User: The target is a probable bacterial nicotinate-nucleotide adenylyltransferase: MSRAVGVLGGAFNPPHLGHLLLAQAAIESLELDEIVLVPTGIAPHKRIDPEPGAKLRLEMVGRAVADEERMRASALEVDRDGPSFAYRTLELLADELPGSDLTFVMGADVAAGLRDWRRPERVLELARIAIAERPGLAHSDVDPVLAKLGARSGAAVVEMPALDVSSSMIRERIAKGRAVRWLVPDPVADLIAEHGLYGAGSPAAPAGARSSR

The starting binder is a nanobody: QVQLVESGGGLVQAGDSLRVSCAGSGFTFSIYAMGWFRQAPGKEREFVASIDFDGNIYYADSVRGRFTISRDNAESMMYLQMNSLKPEDTAVYYCAAFRGPGEGYGYEEAYNYWGQGTQVTVSS

Computed backbone of the complex, before any changes:
């Protein structure tokens, strides 16, 4: 009996509604037992400006999904050096979850570039590809790429409403002192304020007080 | 196909500012991570700065606080504003592009496409 496990990579800087909706829609569309959110970009000696380090981003993801049993944050990239290529992330997950059926979940625009990834045939040996379609970019733009790389099947489709939310939009709103309440989970917003991330004002000012910056 | 063309290099005095630009064509610029690398004579090419499709920015320690990377997806342009230039910043500056999930922004082997470079010379 194999588990169906989704994999969603990203910087999660911060994690937001778009990431969580995609994860939830993937669980439903693909009938996953769980989806693992893997923060990437975890080289500890890199300087990241204005981004917080990898451990804090991992903490944000963990808090974002704490109440959902079928979602979890993975630290598998936290303790390693070198580039975080997708094939290596999948190798590490396959070792951690032997016998699982892995599906790598992403937007159609990301998947359309699969031939340019490092070792894309290895990615396809380790996982199926599932995509969230966008207006003007469908699985029909991805399936030829997969076929040329020797994939056993075309991309699975994750059905979800279109959302135009990005981490960069959220970082910009925070820097300008604007609310992000309905764009990130409250525990993530709390952590952002607590650490003064992205230019956030006074930490831990829960009501009415972005007064004197 | 994919083309990256740098411009804006030149000769300046130490302490001056200079802005180099990278024009991308033949691809959907907004979905690529973009980076600047540089190579001084007789040295290995080294990472300078990168900005991914989601706006995450990385700097080499040697330029942190002096250089600013940015991108304009509508115009398919990436920029590097270089302030407080030093003679050790003298190099050919290369634009590079990377696509894929994962992080390799400071590692030149992650980048699939490269420009031909623009020379920046800083005299003392």
């Amino acid at each position: 009996m194999s588990r169906a496990v989704g994999v969603l990579g990203g910087a999660f800087n911060p994690p937001h509604l778009g990431h969580l909706l995609l994860a939830q829609a993937a669980i439903e569309s693909l009938e996953l037992d769980e989806i693992v959110l893997v923060p990437t970009g975890i080289a500890p000696h890199k300087r990241i400006d204005p981004e917080p380090g990898a451990k804090l981003r991992l903490e944000m993801v963990g808090r974002a999904v704490a109440d959902e049993e079928r979602m979890r944050a993975s630290a598998l990239e936290v303790d390693r050096d070198g580039p975080s290529f997708a094939y290596r992330t999948l190798e590490l997950l396959a070792d951690e979850l032997p016998g699982s059926d892995l599906t790598f979940v992403m937007g159609a625009d990301v998947a359309a570039g699969l031939r340019d990834w490092r070792r894309p045939e290895r990615v396809l040996e380790l996982a199926r590809i599932a995509i969230a379609e966008r207006p003007g970019l469908a699985h029909s733009d991805v399936d030829p790429v997969l076929a040329k790389l020797g994939a056993r099947s075309g991309a699975a489709v994750v059905e979800m409403p279109a959302l135009d939310v990005s981490s960069s939009m959220i970082r910009e709103r925070i820097a300008k002192g604007r609310a992000v309440r309905w764009l990130v989970p409250d525990p993530v917003a709390d952590l952002i304020a607590e650490h003064g991330l992205y230019g956030a004002g006074s930490p831990a000012a829960p009501a009415g007080a972005r007064s004197s910056r | 196909q994919v083309q990256l063309v740098e411009s804006g290099g030149g000769l300046v005095q130490a302490g001056d500012s200079l802005r180099v630009s990278c024009a991308g064509s033949g691809f959907t610029f907004s979905i690529y991570a973009m980076g600047w690398f540089r190579q001084a004579p007789g040295k290995e090419r080294e990472f300078v700065a990168s900005i991914d499709f989601d706006g995450n920015i990385y700097y080499a320690d040697s330029v942190r606080g002096r250089f600013t990377i940015s991108r304009d997806n509508a115009e398919s342009m990436m920029y590097l504003q270089m302030n407080s230039l030093k003679p050790e910043d003298t190099a050919v500056y290369y634009c590079a592009a990377f696509r894929g999930p994962g992080e390799g922004y400071g590692y030149e082997e992650a980048y699939n496409y490269w420009g031909q470079g623009t020379q920046v010379t800083v005299s003392s």

Where does it sit?

Advisor: Its CDR2 loop lies against the target's Asn13, Ile48, Asp49 and Arg171, while CDR3 spans the target's loop from Gly82 to Phe85 and the stretch from Asp116 to Arg118. Nanobody numbering is sequential, and every swap is in the nanobody. All structures and binding effects here are computed predictions, not experimental findings.

User: What does Y58D do? Tyr58, in CDR2, rests on the target's Ile48.

Advisor: The mutant is a poorer predicted binder than the start, with no reliable pose. A short, charged aspartate is probably a poor substitute for a ring against a hydrophobic side chain.

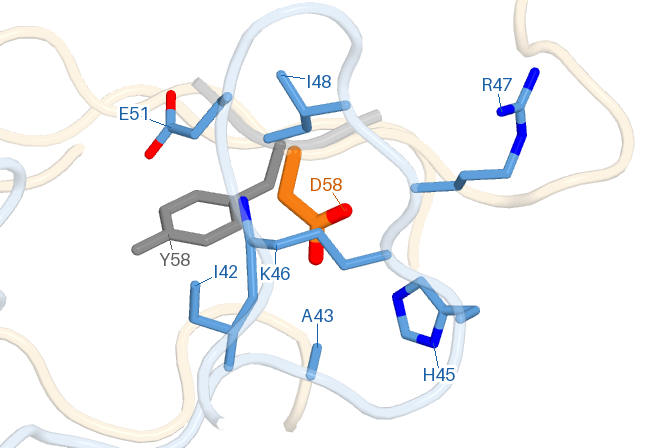
Y58D near the target's Ile42 and Ile48, with the old side chain gray, the new one orange and target residues blue. These views use one predicted model apiece and draw its polar contacts as dashes; the discussion ignores those that don't recur across predictions.

User: And N56D? Asn56, also in CDR2, hydrogen-bonds to the target's Asn13 and Arg171.

Advisor: Predicted affinity is lower, and the binder's placement is uncertain. Aspartate might seem suited to an arginine, but it cannot donate a side-chain hydrogen bond, which this site may need.

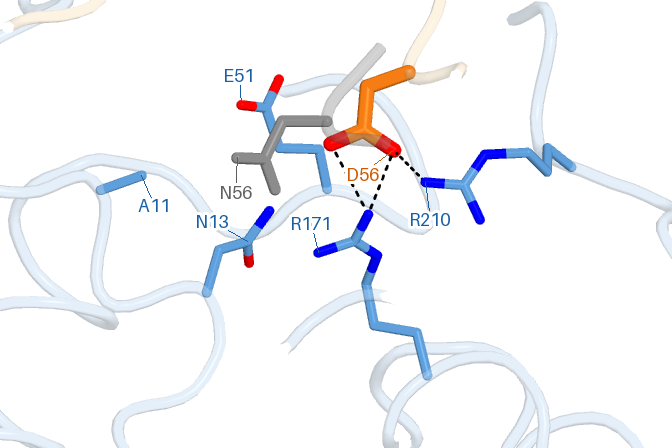
N56D with the target's Asn13 and Arg171.

User: In CDR3, Tyr107 lies on the target's Gly82 and Pro83, and Ala110 on its Phe85. What about Y107F+A110G?

Advisor: The pair is predicted to be severely damaging, and no dependable pose emerges. Losing the hydroxyl, losing the methyl or loosening the loop with glycine could each contribute.

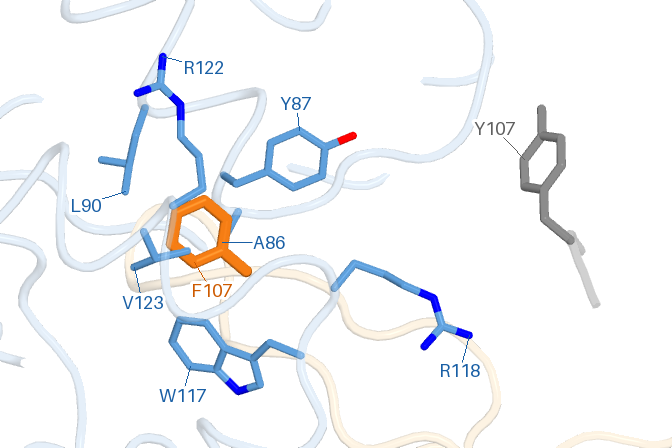
Y107F, with the mutant overlaid on the earlier pose, and the target's Ala86, Tyr87, Trp117 and Arg118.

User: What if Y107R alone replaces that ring on Gly82 and Pro83?

Advisor: It underperforms badly in silico and cannot be placed with confidence. The target's glycine and proline likely suit a flat ring better than a flexible, charged chain.

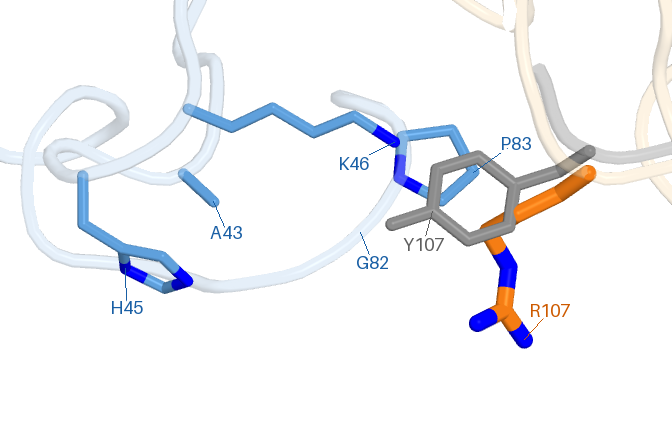
Y107R beside the target's Gly82 and Pro83.

User: How about F98T+Y111L? In CDR3, Phe98 grazes the target's Phe85 and Tyr111 its Arg118.

Advisor: This is a much poorer predicted binder, again without a trustworthy pose. Such light contacts hardly explain it; one or both rings may support the shape of CDR3.

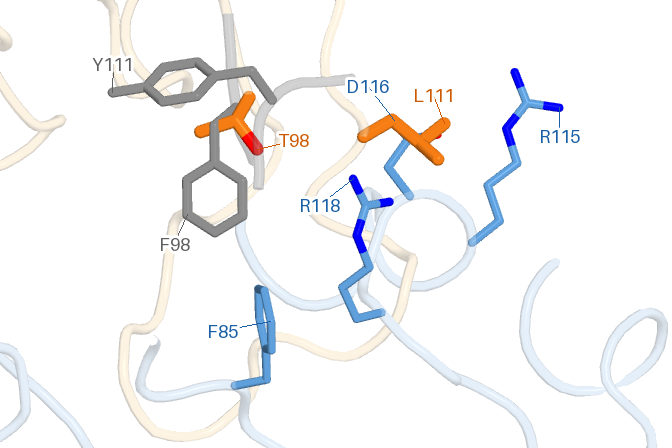
F98T+Y111L overlaid on the earlier pose, with the target's Phe85 and Arg118.

User: What happens with G55R+Y59R in CDR2? Gly55 just brushes the target's Arg171, and Tyr59 leans on its Asp49.

Advisor: Predicted affinity is higher, so this becomes the best design so far. The backbone of Arg55 hydrogen-bonds to Arg171, while Arg59 only skims the target's Arg47 and Ile48. The binder's Pro101 and Tyr107 also gain packing on the target's Ala86 and Ala43, respectively. Positive charge near Asp49 may help, but neither swap can be credited separately.

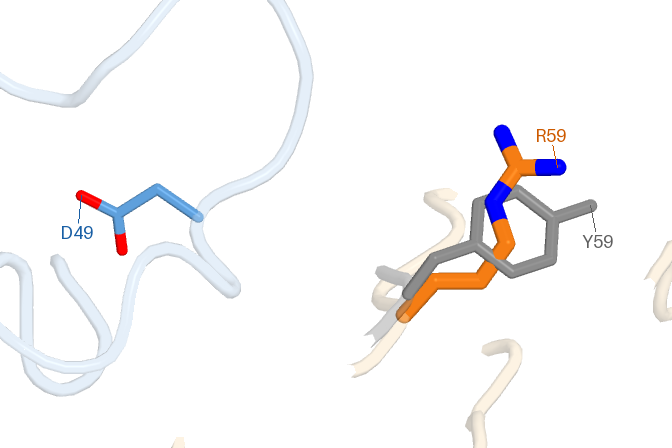
Y59R with the target's Asp49.

User: On that design, what does Y105A do? Tyr105, in CDR3, sits against the target's Ile42.

Advisor: The swap is predicted to be advantageous and is carried forward. Ala105 makes only faint contact with Ile42, so new packing does not explain the gain. Removing the bulky ring may let the loop settle more comfortably.

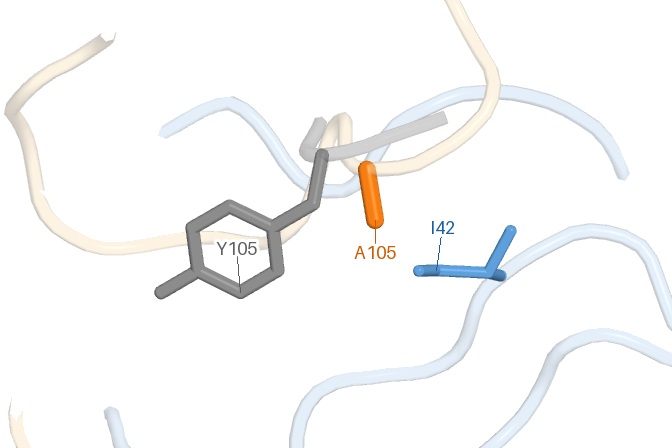
Y105A with the target's Ile42.

User: And R99A+Y113W in CDR3? Arg99 touches the target's Gly113 and hydrogen-bonds to the backbone of its Asp109. Tyr113 packs against and hydrogen-bonds to the target's Asp116.

Advisor: The mutant outperforms in silico, and both swaps join the best design so far. Ala99 and Trp113 each pack on Asp116. The binder's Asp54 gains a hydrogen bond to the target's Ser167, and its Phe98 and Ala110 gain packing on the target's Phe85 and Pro83, respectively. A better overall fit may outweigh the lost hydrogen bonds, though each swap's share is unknown.

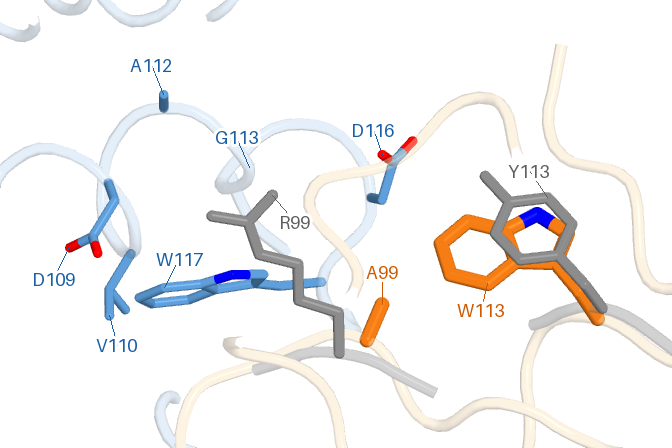
R99A+Y113W among the target's Asp109, Gly113, Asp116 and Trp117.

User: How does Y58L+N112H fare? Tyr58 now covers the target's Ile42 and Ile48, and Asn112, in CDR3, hydrogen-bonds to the backbone of its Asp116.

Advisor: It is a poorer predicted binder than the best design so far. His112 keeps the backbone bond, and the binder's Phe47 gains contact with the target's Lys46, but Leu58 reaches only Ile48. Leucine may be an incomplete replacement for the broad ring.

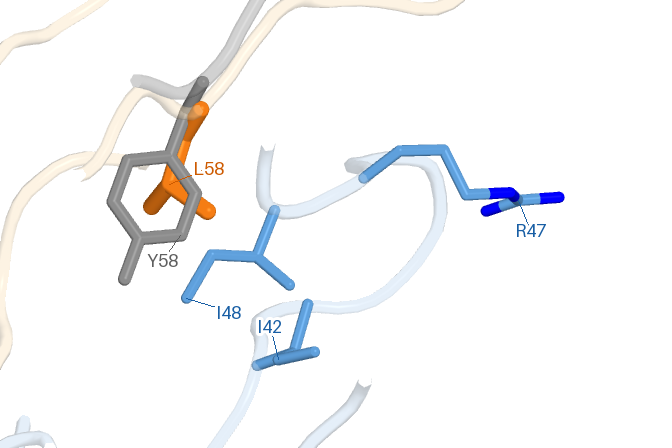
Y58L with the target's Ile42, Arg47 and Ile48.

User: What about Y58L+F98T, changing the ring on those two isoleucines and the ring on the target's Phe85?

Advisor: Predicted affinity is lower. Leu58 touches both isoleucines here, plus the target's Pro50, so contact with Ile42 is not enough. Thr98 has no lasting contact, and the binder's Ala110 and Asn112 lose their hydrogen bonds to the target's Arg118 and Asp116. Losing Phe98 may unsettle CDR3, although Leu58 could share the blame.

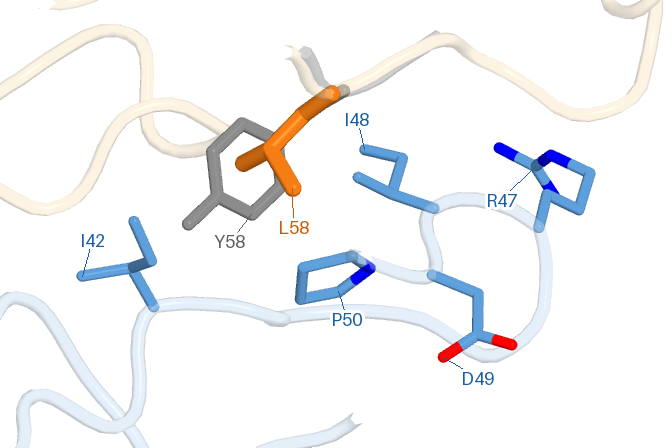
Y58L with the target's Ile42, Ile48 and Pro50.

User: And R59Y+N112H? In the best design so far, Arg59 forms a salt bridge with the target's Asp49, and Asn112 bonds to the backbone of its Asp116.

Advisor: The combination underperforms in silico. Tyr59 merely rests on Asp49, while His112 keeps its bond and adds packing on the target's Trp117. The binder's Ala110 loses its bond to the target's Arg118. Giving up the charge pair is a plausible cause.

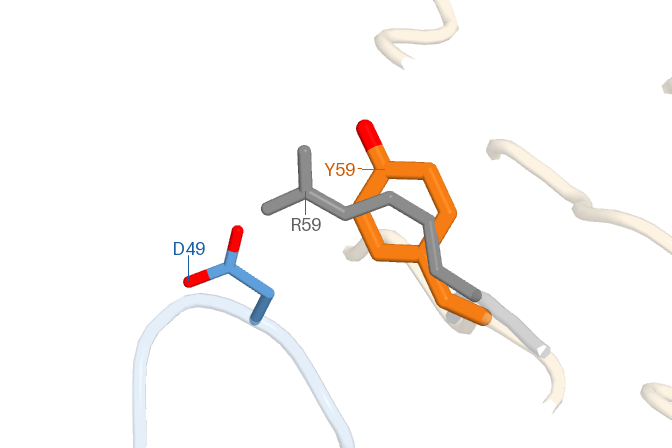
R59Y with the target's Asp49.

User: What of D54N+A105S? Asp54, in CDR2, hydrogen-bonds to the target's Ser167 and the backbone of Ser168, and through its own backbone to Arg171. Ala105 now rests on the target's Ile42.

Advisor: This pair is predicted to be damaging. Neither new residue holds a steady contact. The serine site may favor a charged acceptor, and Ile42 a nonpolar neighbor, but the effects cannot be separated.

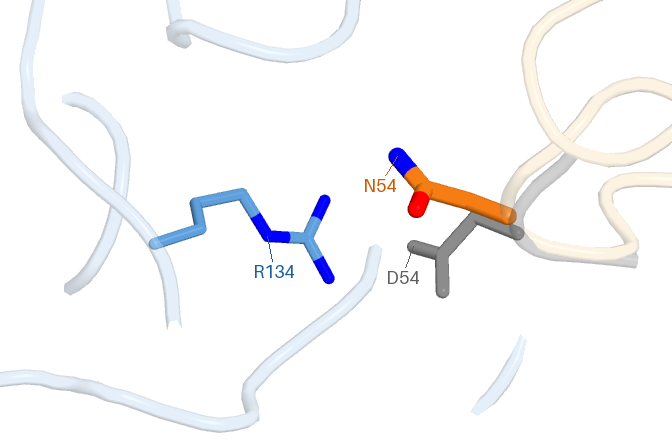
D54N, with the old binder overlaid on the new pose, and the target's Arg134.

User: What does N112H do alone, at the hydrogen bond to the backbone of the target's Asp116?

Advisor: It is predicted to be tolerated, with about the same result, so Asn112 stays. His112 has no persistent contact, and the binder's Asp54 loses its bond to the target's Ser167. New contacts may compensate: the binder's Asn56, Tyr58 and Arg64 reach the target's Pro50, Asp49 and Arg47, respectively. This result suggests that Y58L and R59Y drive the losses in their pairings with N112H.

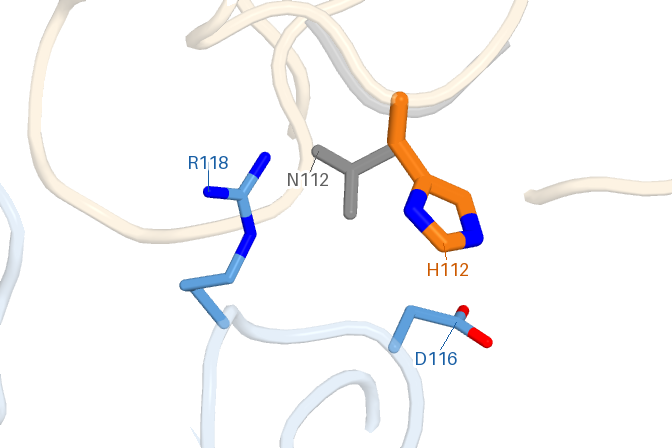
N112H with the target's Asp116 and Arg118.

User: How about F98A+Y107F? Phe98 lies on the target's Phe85. Tyr107 covers its Gly82 and Pro83, and now hydrogen-bonds to Asp81 and the Gly82 backbone.

Advisor: Predicted affinity is lower. Phe107 keeps the packing and extends to the target's Ile42 and Ala43, but has no hydroxyl for those bonds. Ala98 loses touch with Phe85. The binder's Gly102 gains a backbone bond with the target's Ser84, while its Ala110 loses the one to Arg118. Either the missing hydroxyl or the missing ring could be responsible.

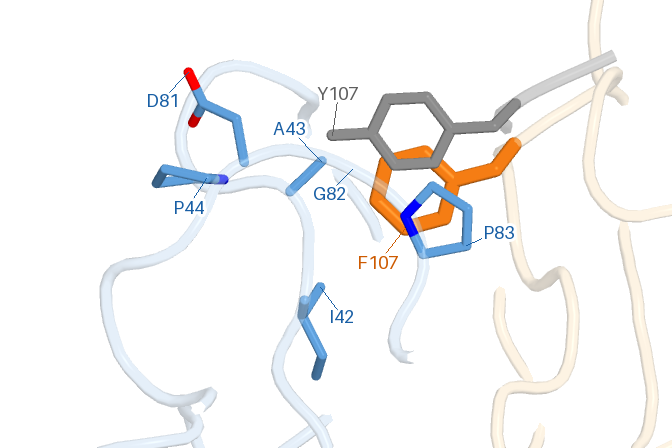
Y107F with the target's Ile42, Asp81, Gly82 and Pro83.

User: And D54K+G100L? Asp54 bonds to the target's Ser167, Ser168 and Arg171, and Gly100, in CDR3, grazes its Trp117.

Advisor: The mutant is a far poorer predicted binder, with no credible pose. Lysine probably forfeits the serine bonds while bringing positive charge near Arg171, and leucine may crowd the loop.

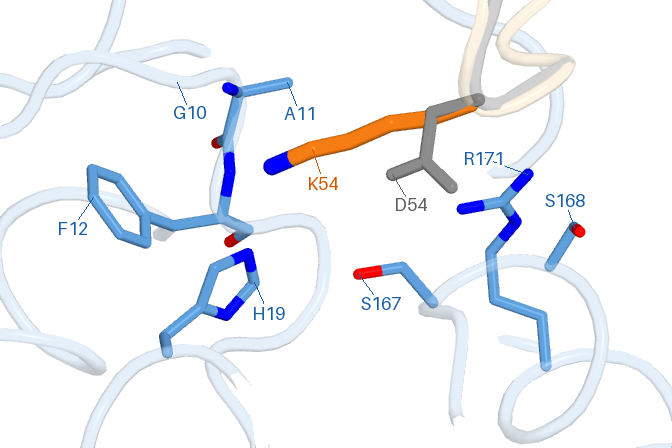
D54K overlaid on the earlier pose, with the target's Ser167, Ser168 and Arg171.

User: What happens with G100L+N112K, at the glycine beside the target's Trp117 and the asparagine bonded to its Asp116?

Advisor: It underperforms in silico. Leu100 makes a backbone hydrogen bond to Trp117, Lys112 forms a salt bridge with Asp116, and other contacts appear. However, the binder's Pro101 leaves the target's Ala86, and its Ala110 loses both Pro83 and Arg118. The new pairings seem to come at the expense of how CDR3 is seated. Since Leu100 permits a pose here, Lys54 looks the likelier cause of the previous mutant's larger drop.

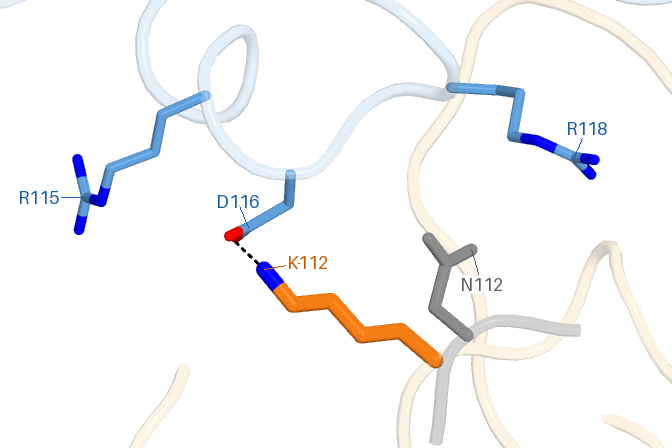
N112K with the target's Arg115, Asp116 and Arg118.

User: And N112Y, again replacing the asparagine at the backbone of the target's Asp116?

Advisor: The swap is predicted to be damaging. Tyr112 rests on the target's Arg118 and makes no bond to Asp116. Histidine can lose that bond at no net cost, so tyrosine's greater bulk may be the problem.

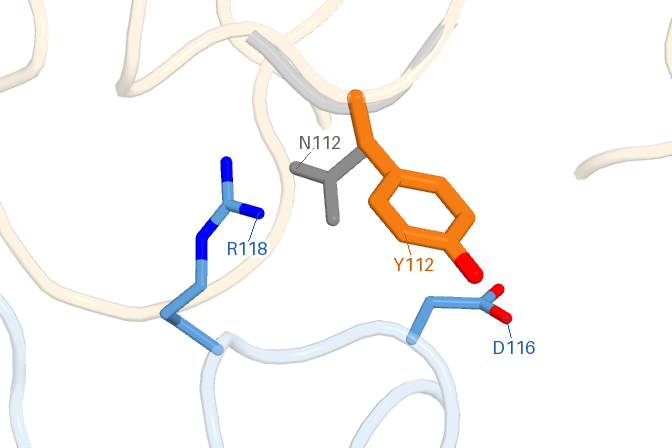
N112Y with the target's Asp116 and Arg118.

User: Which design is best overall?

Advisor: The one carrying G55R+Y59R+R99A+Y105A+Y113W, a far better predicted binder than the start, with a confidently modelled interface: QVQLVESGGGLVQAGDSLRVSCAGSGFTFSIYAMGWFRQAPGKEREFVASIDFDRNIYRADSVRGRFTISRDNAESMMYLQMNSLKPEDTAVYYCAAFAGPGEGAGYEEAYNWWGQGTQVTVSS

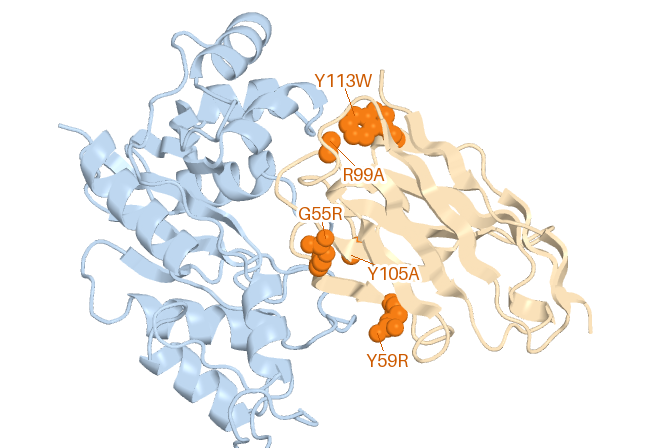
The final complex, with the target pale blue, the binder pale orange and side chains that differ from the start as orange spheres.

User: So what does this target want from a binder?

Advisor: In CDR2, the predictions favor Asp54 at the target's Ser167 and Ser168, a neutral Asn56 at its Asn13 and Arg171, and aromatic Tyr58 over its Ile42 and Ile48. They also favor positive charge at the target's Asp49, which pairs with both Arg59 and framework Arg64 in the final model.

In CDR3, they favor Phe98 on the target's Phe85, Tyr107 with its ring on Pro83 and hydroxyl toward Asp81, and a small alanine at 105 beside Ile42. Ala99 and Trp113 are favored as a pair against the target's Asp116, while 112 takes asparagine or histidine. The binder's Pro101, Glu103 and Ala110 also seat the loop, on the target's Trp117, Ser84 and Phe85, respectively.

The predictions disfavor aspartate at 56 or 58, arginine at 107 and tyrosine at 112. On evidence from paired swaps only, they also argue against replacing Asp54, shrinking Phe98, enlarging Gly100 or putting leucine at 58.